Student: Which surface of the target does this nanobody cover? The target is a nitrogen regulatory protein of the P-II family from Thermodesulfobacteriota.

Target: MDMYWVFYDAAYDEDVMETLEGCCVTGFTKWDRVLGKGPHAVPKMDNAVWPGYNCAVVVVALDEESAHLRASLLELRKKLGGRGMEIFRTGAERIEDEQV

Starting nanobody: EVQLLESGGGLVQAGDSLRLSCAASGRNTNSSAMGWFRQAPGKEREFVAAITGLLGKTYYADSVKGRFTISRDNAKNTVYLQMNSLKPEDTAIYYCAARRYYSGRNYGSEEKYDYWGQGTQVTVSS

Co-folded model of the target and the binder:
Amino acid sequence: MDMYWVFYDAAYDEDVMETLEGCCVTGFTKWDRVLGKGPHAVPKMDNAVWPGYNCAVVVVALDEESAHLRASLLELRKKLGGRGMEIFRTGAERIEDEQV
Amino acid sequence: EVQLLESGGGLVQAGDSLRLSCAASGRNTNSSAMGWFRQAPGKEREFVAAITGLLGKTYYADSVKGRFTISRDNAKNTVYLQMNSLKPEDTAIYYCAARRYYSGRNYGSEEKYDYWGQGTQVTVSS
């Protein structure tokens, strides 16, 4: 299974969340306000010096769903102008309870 | 906090057009869903139209599809409802509403909207 991390400008939140629902994503973890700096951008620290903030969402997708989710997120980023949305994928394993 | 102020209501004849405006103040609402609801006397408030995030996707109740158009002017932080071919059954108080957060694709559920205007009266005579 794949774990997707999406970091995005908070202004994109409606569009990102609508896209996830369209992919029938059944589970996610979301941070409504995260602070940080991309390597080629000014910081977003939600203050007078560096205004603005991001959201972050994590989705774990099974292999058969992963390609559709990835394609949908890439299409969305293109429609939003290709900036302010970082998408990362890593392999993931769910840790289950040990059976006795 | 967000405040919403509707304007543009009035008395018109069947077949006429009106444009409603909803000016938003406070937080920027051009990145979240905004919509119009209406309530006729003695009836429950019903969904009319919504416009979503920065991509600006639009949704309409079946009763107004093809006659009404929702749009947004992000520079003015204002949402519009262009109402064409008005009918007596369109008579209602029209409310502007906005969501603070994404709460699902059901844009017709009034409980999903966190901010509401005071309403503007539209009366369509036969």

Tutor: It covers an acidic helical stretch carrying the target's Glu14, Asp15, Glu18 and Glu21, and reaches Lys79 and Leu80 on another helix. Numbering runs sequentially along each chain, not by an antibody scheme. All structures and binding changes here are computed predictions, not observations.

Student: The first mutant combines T29S in CDR1 with Y101H in CDR3. Neither old residue touches the target steadily. What happens?

Tutor: Predicted affinity increases, and this mutant becomes the reference, our best design so far. Ser29 makes no steady contact, but His101 lies against the target's Asp32 and Tyr53, hydrogen bonding to the former's backbone and to the latter. The binder's Arg27 and Asn28 also reach the target's Asp46. Histidine looks responsible, though the pair alone cannot establish that.

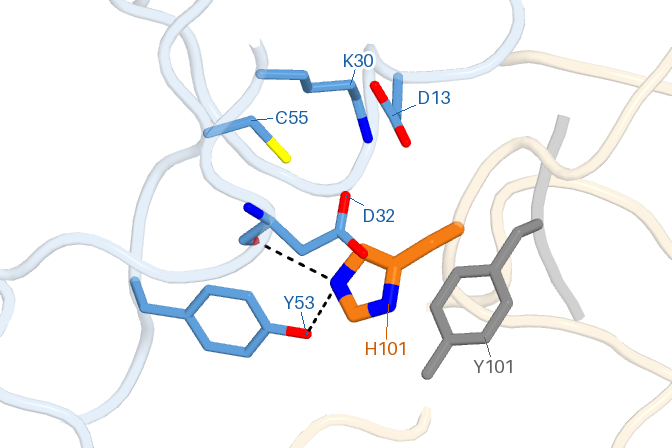
Y101H near the target's Asp32 and Tyr53, with the old side chain gray, the new one orange and target residues blue. Dashes in these pictures mark polar contacts in a single prediction; the text goes by what most predictions agree on, which may be fewer bonds.

Student: The binder's Asn28 now hydrogen bonds to Asp46 and rests on Tyr53. What about N28K?

Tutor: It lowers predicted affinity. Lysine finds no steady partner, and Arg27 loses its bond to the Asp46 backbone. A positive charge might seem suited to aspartate, but the short amide probably fits better.

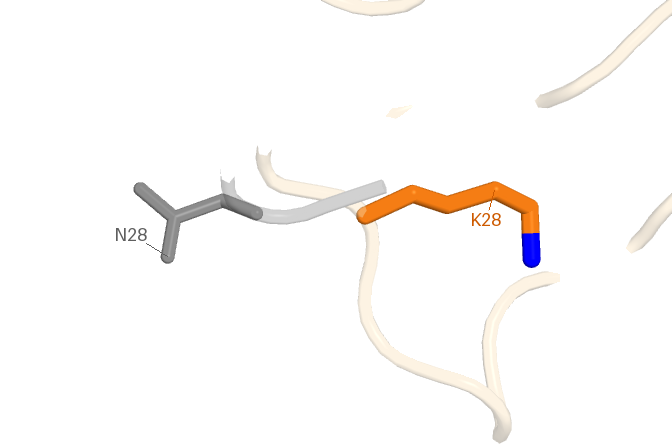
N28K, with the old binder laid onto the new pose and no target residue close enough to draw.

Student: And H101Y, replacing the histidine that touches Asp32 and Tyr53?

Tutor: Predicted affinity decreases. The restored tyrosine makes no lasting contact. Because Ser29 stays, this isolates position 101 and supports crediting histidine for the earlier gain.

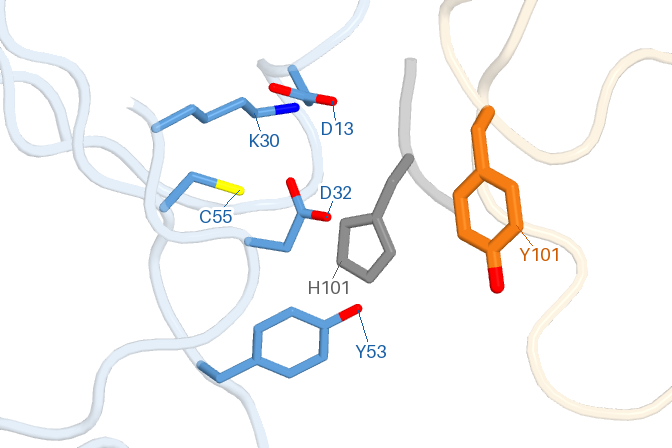
H101Y beside the target's Asp32, Tyr53 and Cys55.

Student: In CDR2, Leu55 bonds to the target's Asp15 through its backbone and leans on Asp15, Lys79 and Leu80. How does L55A fare?

Tutor: We see a decrease in predicted affinity. Alanine keeps the Asp15 contacts but cannot reach Lys79 or Leu80, and CDR1 lets go of Asp46 and Tyr53. Leucine's larger nonpolar side chain probably helps seat the binder.

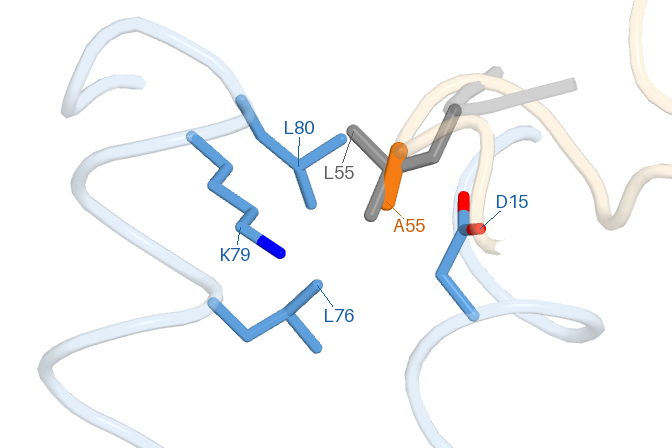
L55A with the target's Asp15, Leu76, Lys79 and Leu80.

Student: Tyr107 in CDR3 hydrogen bonds to the target's Glu14 and Glu18. What does Y107F do?

Tutor: Predicted affinity stays about the same, so the reference stands. Without the hydroxyl, the ring only grazes those glutamates. Perhaps water satisfies them about as well as tyrosine does.

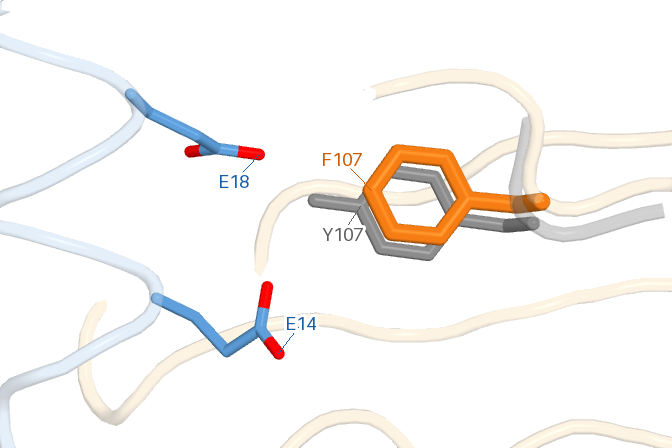
Y107F near the target's Glu14 and Glu18.

Student: What about Y59N in CDR2, where the reference's tyrosine only brushes Glu18?

Tutor: There is little change in predicted affinity. Asparagine has no steady contact, and there was apparently little to lose.

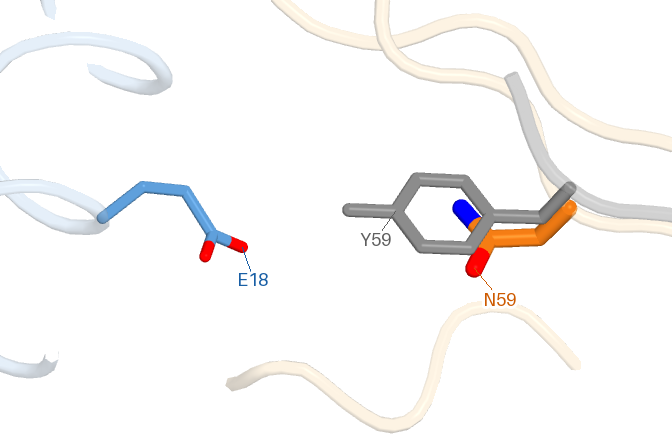
Y59N alongside the target's Glu18.

Student: Tyr102 in CDR3 lies across the target's Glu14, Met17 and Glu21, hydrogen bonding to Glu21 and, through its backbone, to Asp13. What follows from Y102K?

Tutor: Predicted affinity decreases sharply. No reliable binding pose emerges, so new contacts cannot be described. Although lysine complements the surrounding charge, it probably cannot replace a broad ring covering methionine and the glutamates' carbon chains.

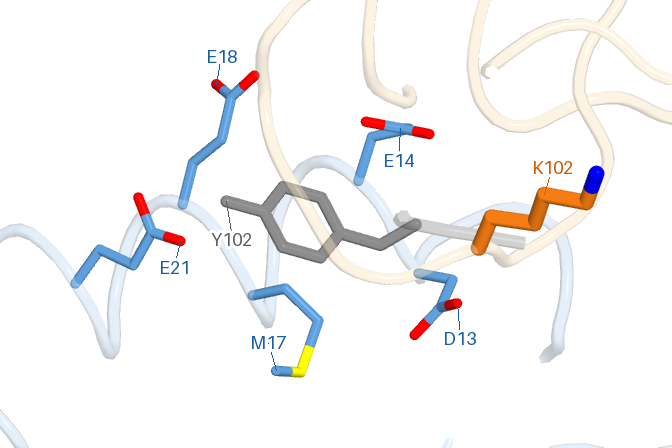
Y102K laid onto the earlier design's pose, near the target's Glu14, Met17 and Glu21.

Student: Next come R105P and Y107F together. Arg105 in CDR3 forms a salt bridge with Glu21 and bonds to the Glu18 backbone, while Tyr107 bonds to Glu14 and Glu18.

Tutor: Predicted affinity is essentially unchanged. Proline just skims Glu21, and phenylalanine skims Glu14 and Glu18. Since Y107F alone is neutral too, the arginine's bonds seem dispensable here. The reference stays.

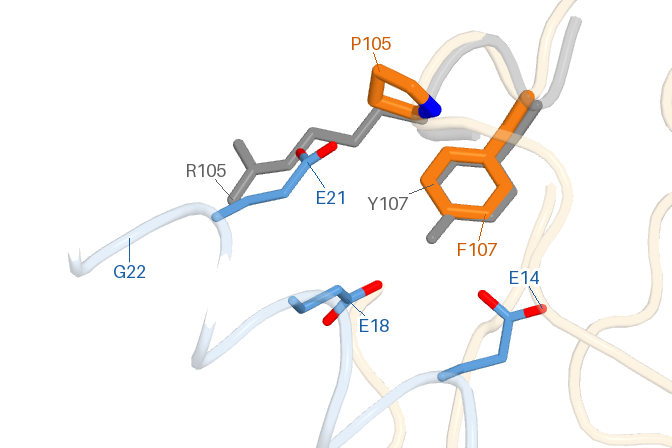
R105P and Y107F with the target's Glu14, Glu18 and Glu21.

Student: How about G53R with H101Y? Gly53 in CDR2 lightly touches Glu14 and Asp15, and His101 engages Asp32 and Tyr53.

Tutor: The pair decreases predicted affinity. Arg53 rests on the target's Ala11. This time Tyr101 does contact Asp32, Tyr53 and Cys55, bonding to Tyr53, but it still lacks histidine's bond to the Asp32 backbone. That bond may matter. H101Y is unfavorable by itself, so arginine's own effect remains unclear.

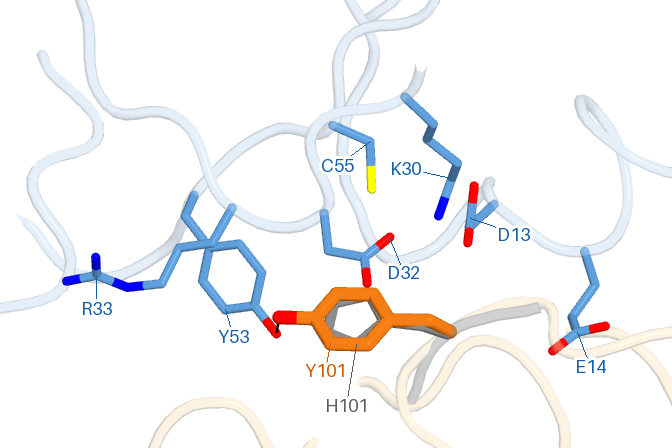
H101Y in the double mutant, beside the target's Asp32, Tyr53 and Cys55.

Student: Back at Asn28, with its contacts to Asp46 and Tyr53, what does N28D give?

Tutor: Predicted affinity goes down. Aspartate has nearly the same shape, but it cannot donate the amide's hydrogen bond, and it puts a negative charge beside Asp46, probably causing repulsion. With the lysine result, this suggests a preference for a short, neutral donor.

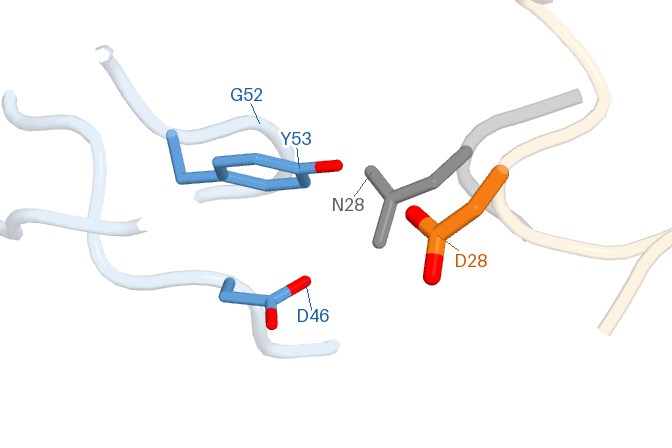
N28D near the target's Asp46, Gly52 and Tyr53.

Student: And G53A alone, at the glycine that skims Glu14 and Asp15?

Tutor: Predicted affinity holds roughly level. Alanine makes only glancing contact with Ala11 and Asp15, while contacts elsewhere come and go. A methyl group seems tolerated, but it is not carried forward.

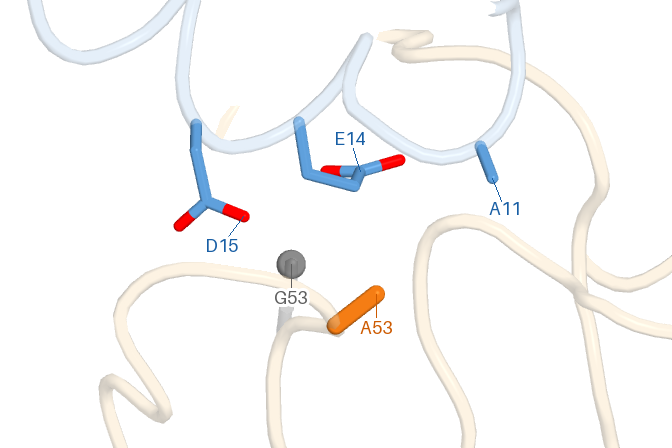
G53A with the target's Ala11, Glu14 and Asp15.

Student: What does Y102E do to the position covering Glu14, Met17 and Glu21?

Tutor: It brings a large decrease in predicted affinity, again without a trustworthy pose. Charge repulsion may contribute, but since lysine fares badly too, losing the ring is the likelier common cause.

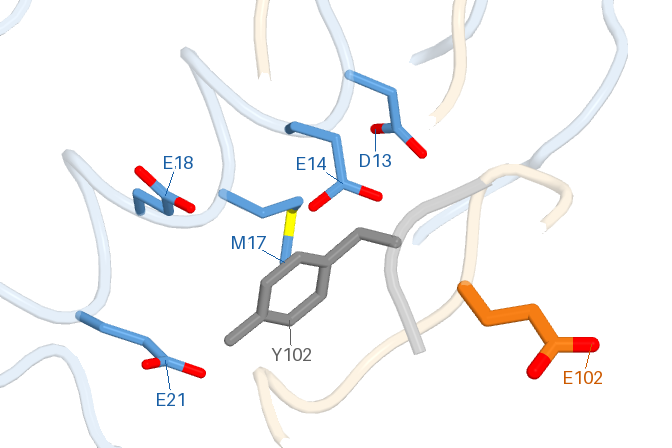
Y102E laid onto the earlier design's pose, near the target's Glu14, Met17 and Glu21.

Student: Then R27T with Y102F? Arg27 in CDR1 makes a salt bridge with Asp46 and bonds to its backbone, and Tyr102 covers that same helical patch, bonding to Glu21.

Tutor: Predicted affinity decreases, though less than with a charged residue at 102. Thr27 has no stable contact, and Asn28 also disengages. Phe102 still covers Glu14, Met17 and Glu21 and adds Glu18, but cannot hydrogen bond to Glu21. A ring thus seems enough to preserve a pose, but the loss cannot be assigned to either substitution.

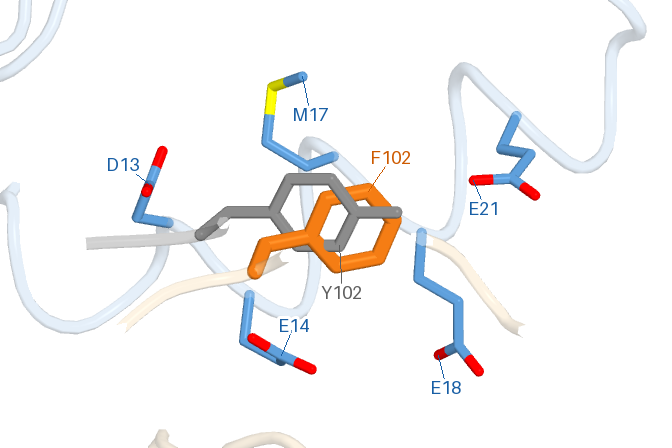
Y102F in the double mutant, with the target's Glu14, Met17, Glu18 and Glu21.

Student: Leu54 in CDR2 sits against the target's Tyr12 and bonds to Asp15 through its backbone. What about L54G?

Tutor: Predicted affinity increases, making this the new reference. Glycine gives up Tyr12 but keeps the Asp15 bond. The binder's Thr52 now bonds to Asp15 too, Leu55 reaches Leu76, and Asn28 bonds to the backbone of the target's Gly52. Less bulk or more flexibility may let the loop settle closer.

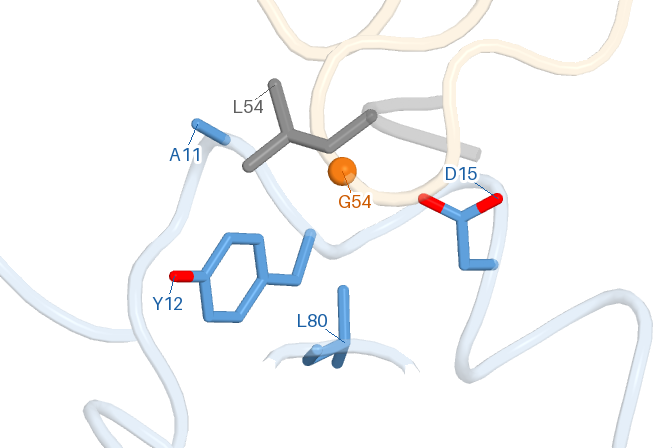
L54G near the target's Ala11, Tyr12, Asp15 and Leu80.

Student: In this reference, Lys57 in CDR2 forms a salt bridge with Glu18. How does K57N compare?

Tutor: Predicted affinity hardly moves, and lysine stays. Asparagine only brushes Asp15 and Glu18. The salt bridge apparently adds little, as is common for charge pairs exposed to water.

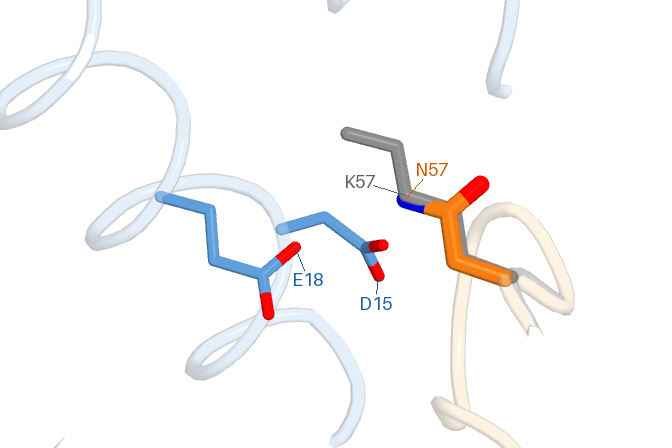
K57N beside the target's Asp15 and Glu18.

Student: And L55K, now that leucine touches Asp15, Leu76, Lys79 and Leu80?

Tutor: That decreases predicted affinity. Lysine retains Asp15 and Leu76 and gains a salt bridge with Glu18, but loses Lys79 and Leu80, just as alanine does. The new charge pair apparently cannot make up for leucine's nonpolar packing.

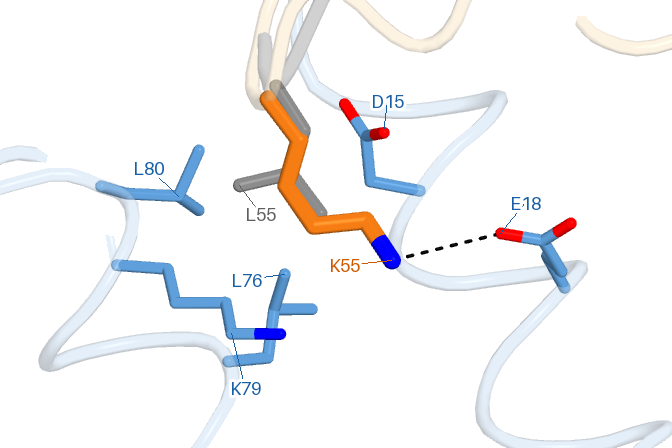
L55K with the target's Asp15, Glu18, Leu76, Lys79 and Leu80.

Student: Ser31 in CDR1 just grazes the target's Ala11. What happens with S31F?

Tutor: Predicted affinity increases, and the substitution is kept. Phenylalanine also only grazes Ala11, and the binder's Arg100 loses a hydrogen bond to Tyr53. The contacts do not explain this gain.

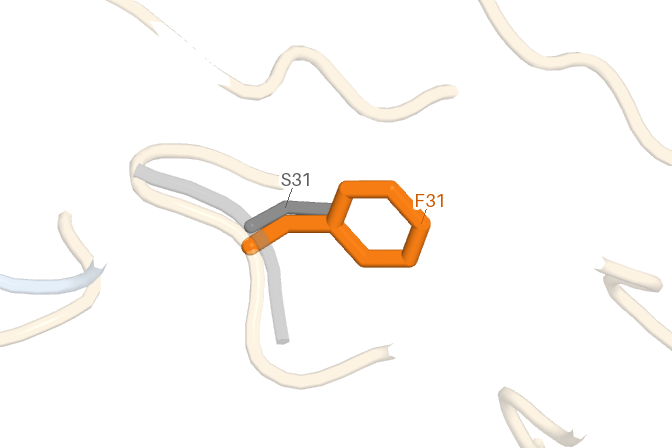
S31F, with no target residue close enough to draw.

Student: Which design comes out best overall?

Tutor: That last mutant, carrying T29S, S31F, L54G and Y101H. Its predicted affinity is far higher than the starting design's, and its interface is modelled with confidence.

Final nanobody: EVQLLESGGGLVQAGDSLRLSCAASGRNSNFSAMGWFRQAPGKEREFVAAITGGLGKTYYADSVKGRFTISRDNAKNTVYLQMNSLKPEDTAIYYCAARRHYSGRNYGSEEKYDYWGQGTQVTVSS

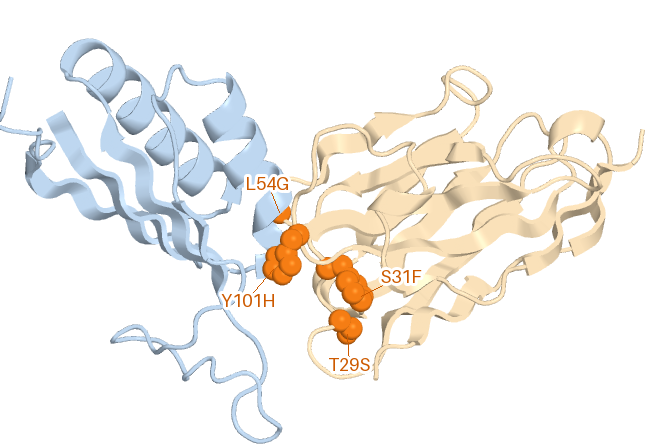
The final complex, with the target pale blue, the binder pale orange and side chains that differ from the start as orange spheres.

Student: So what does this target want from a binder?

Tutor: The predictions favor an aromatic ring at binder position 102, over the target's Met17 and neighboring glutamates, and histidine at 101 against Asp32 and Tyr53. They favor leucine at 55 against Leu76, Lys79 and Leu80, with glycine at 54 and both backbones bonding to Asp15. At 28 they prefer asparagine facing Asp46. Phenylalanine at 31 is favored for unclear reasons.

The binder's Arg27 pairs with Asp46 and its Arg99 with Glu14, but neither is varied alone. Positions 57, 59, 105 and 107 tolerate the replacements tried, despite their polar contacts in the final model.

The predictions argue against lysine or glutamate at 102, lysine or aspartate at 28, alanine or lysine at 55, and tyrosine at 101. Acidic as this surface is, adding positive charge appears less useful than fitting its shape and placing hydrogen bonds well.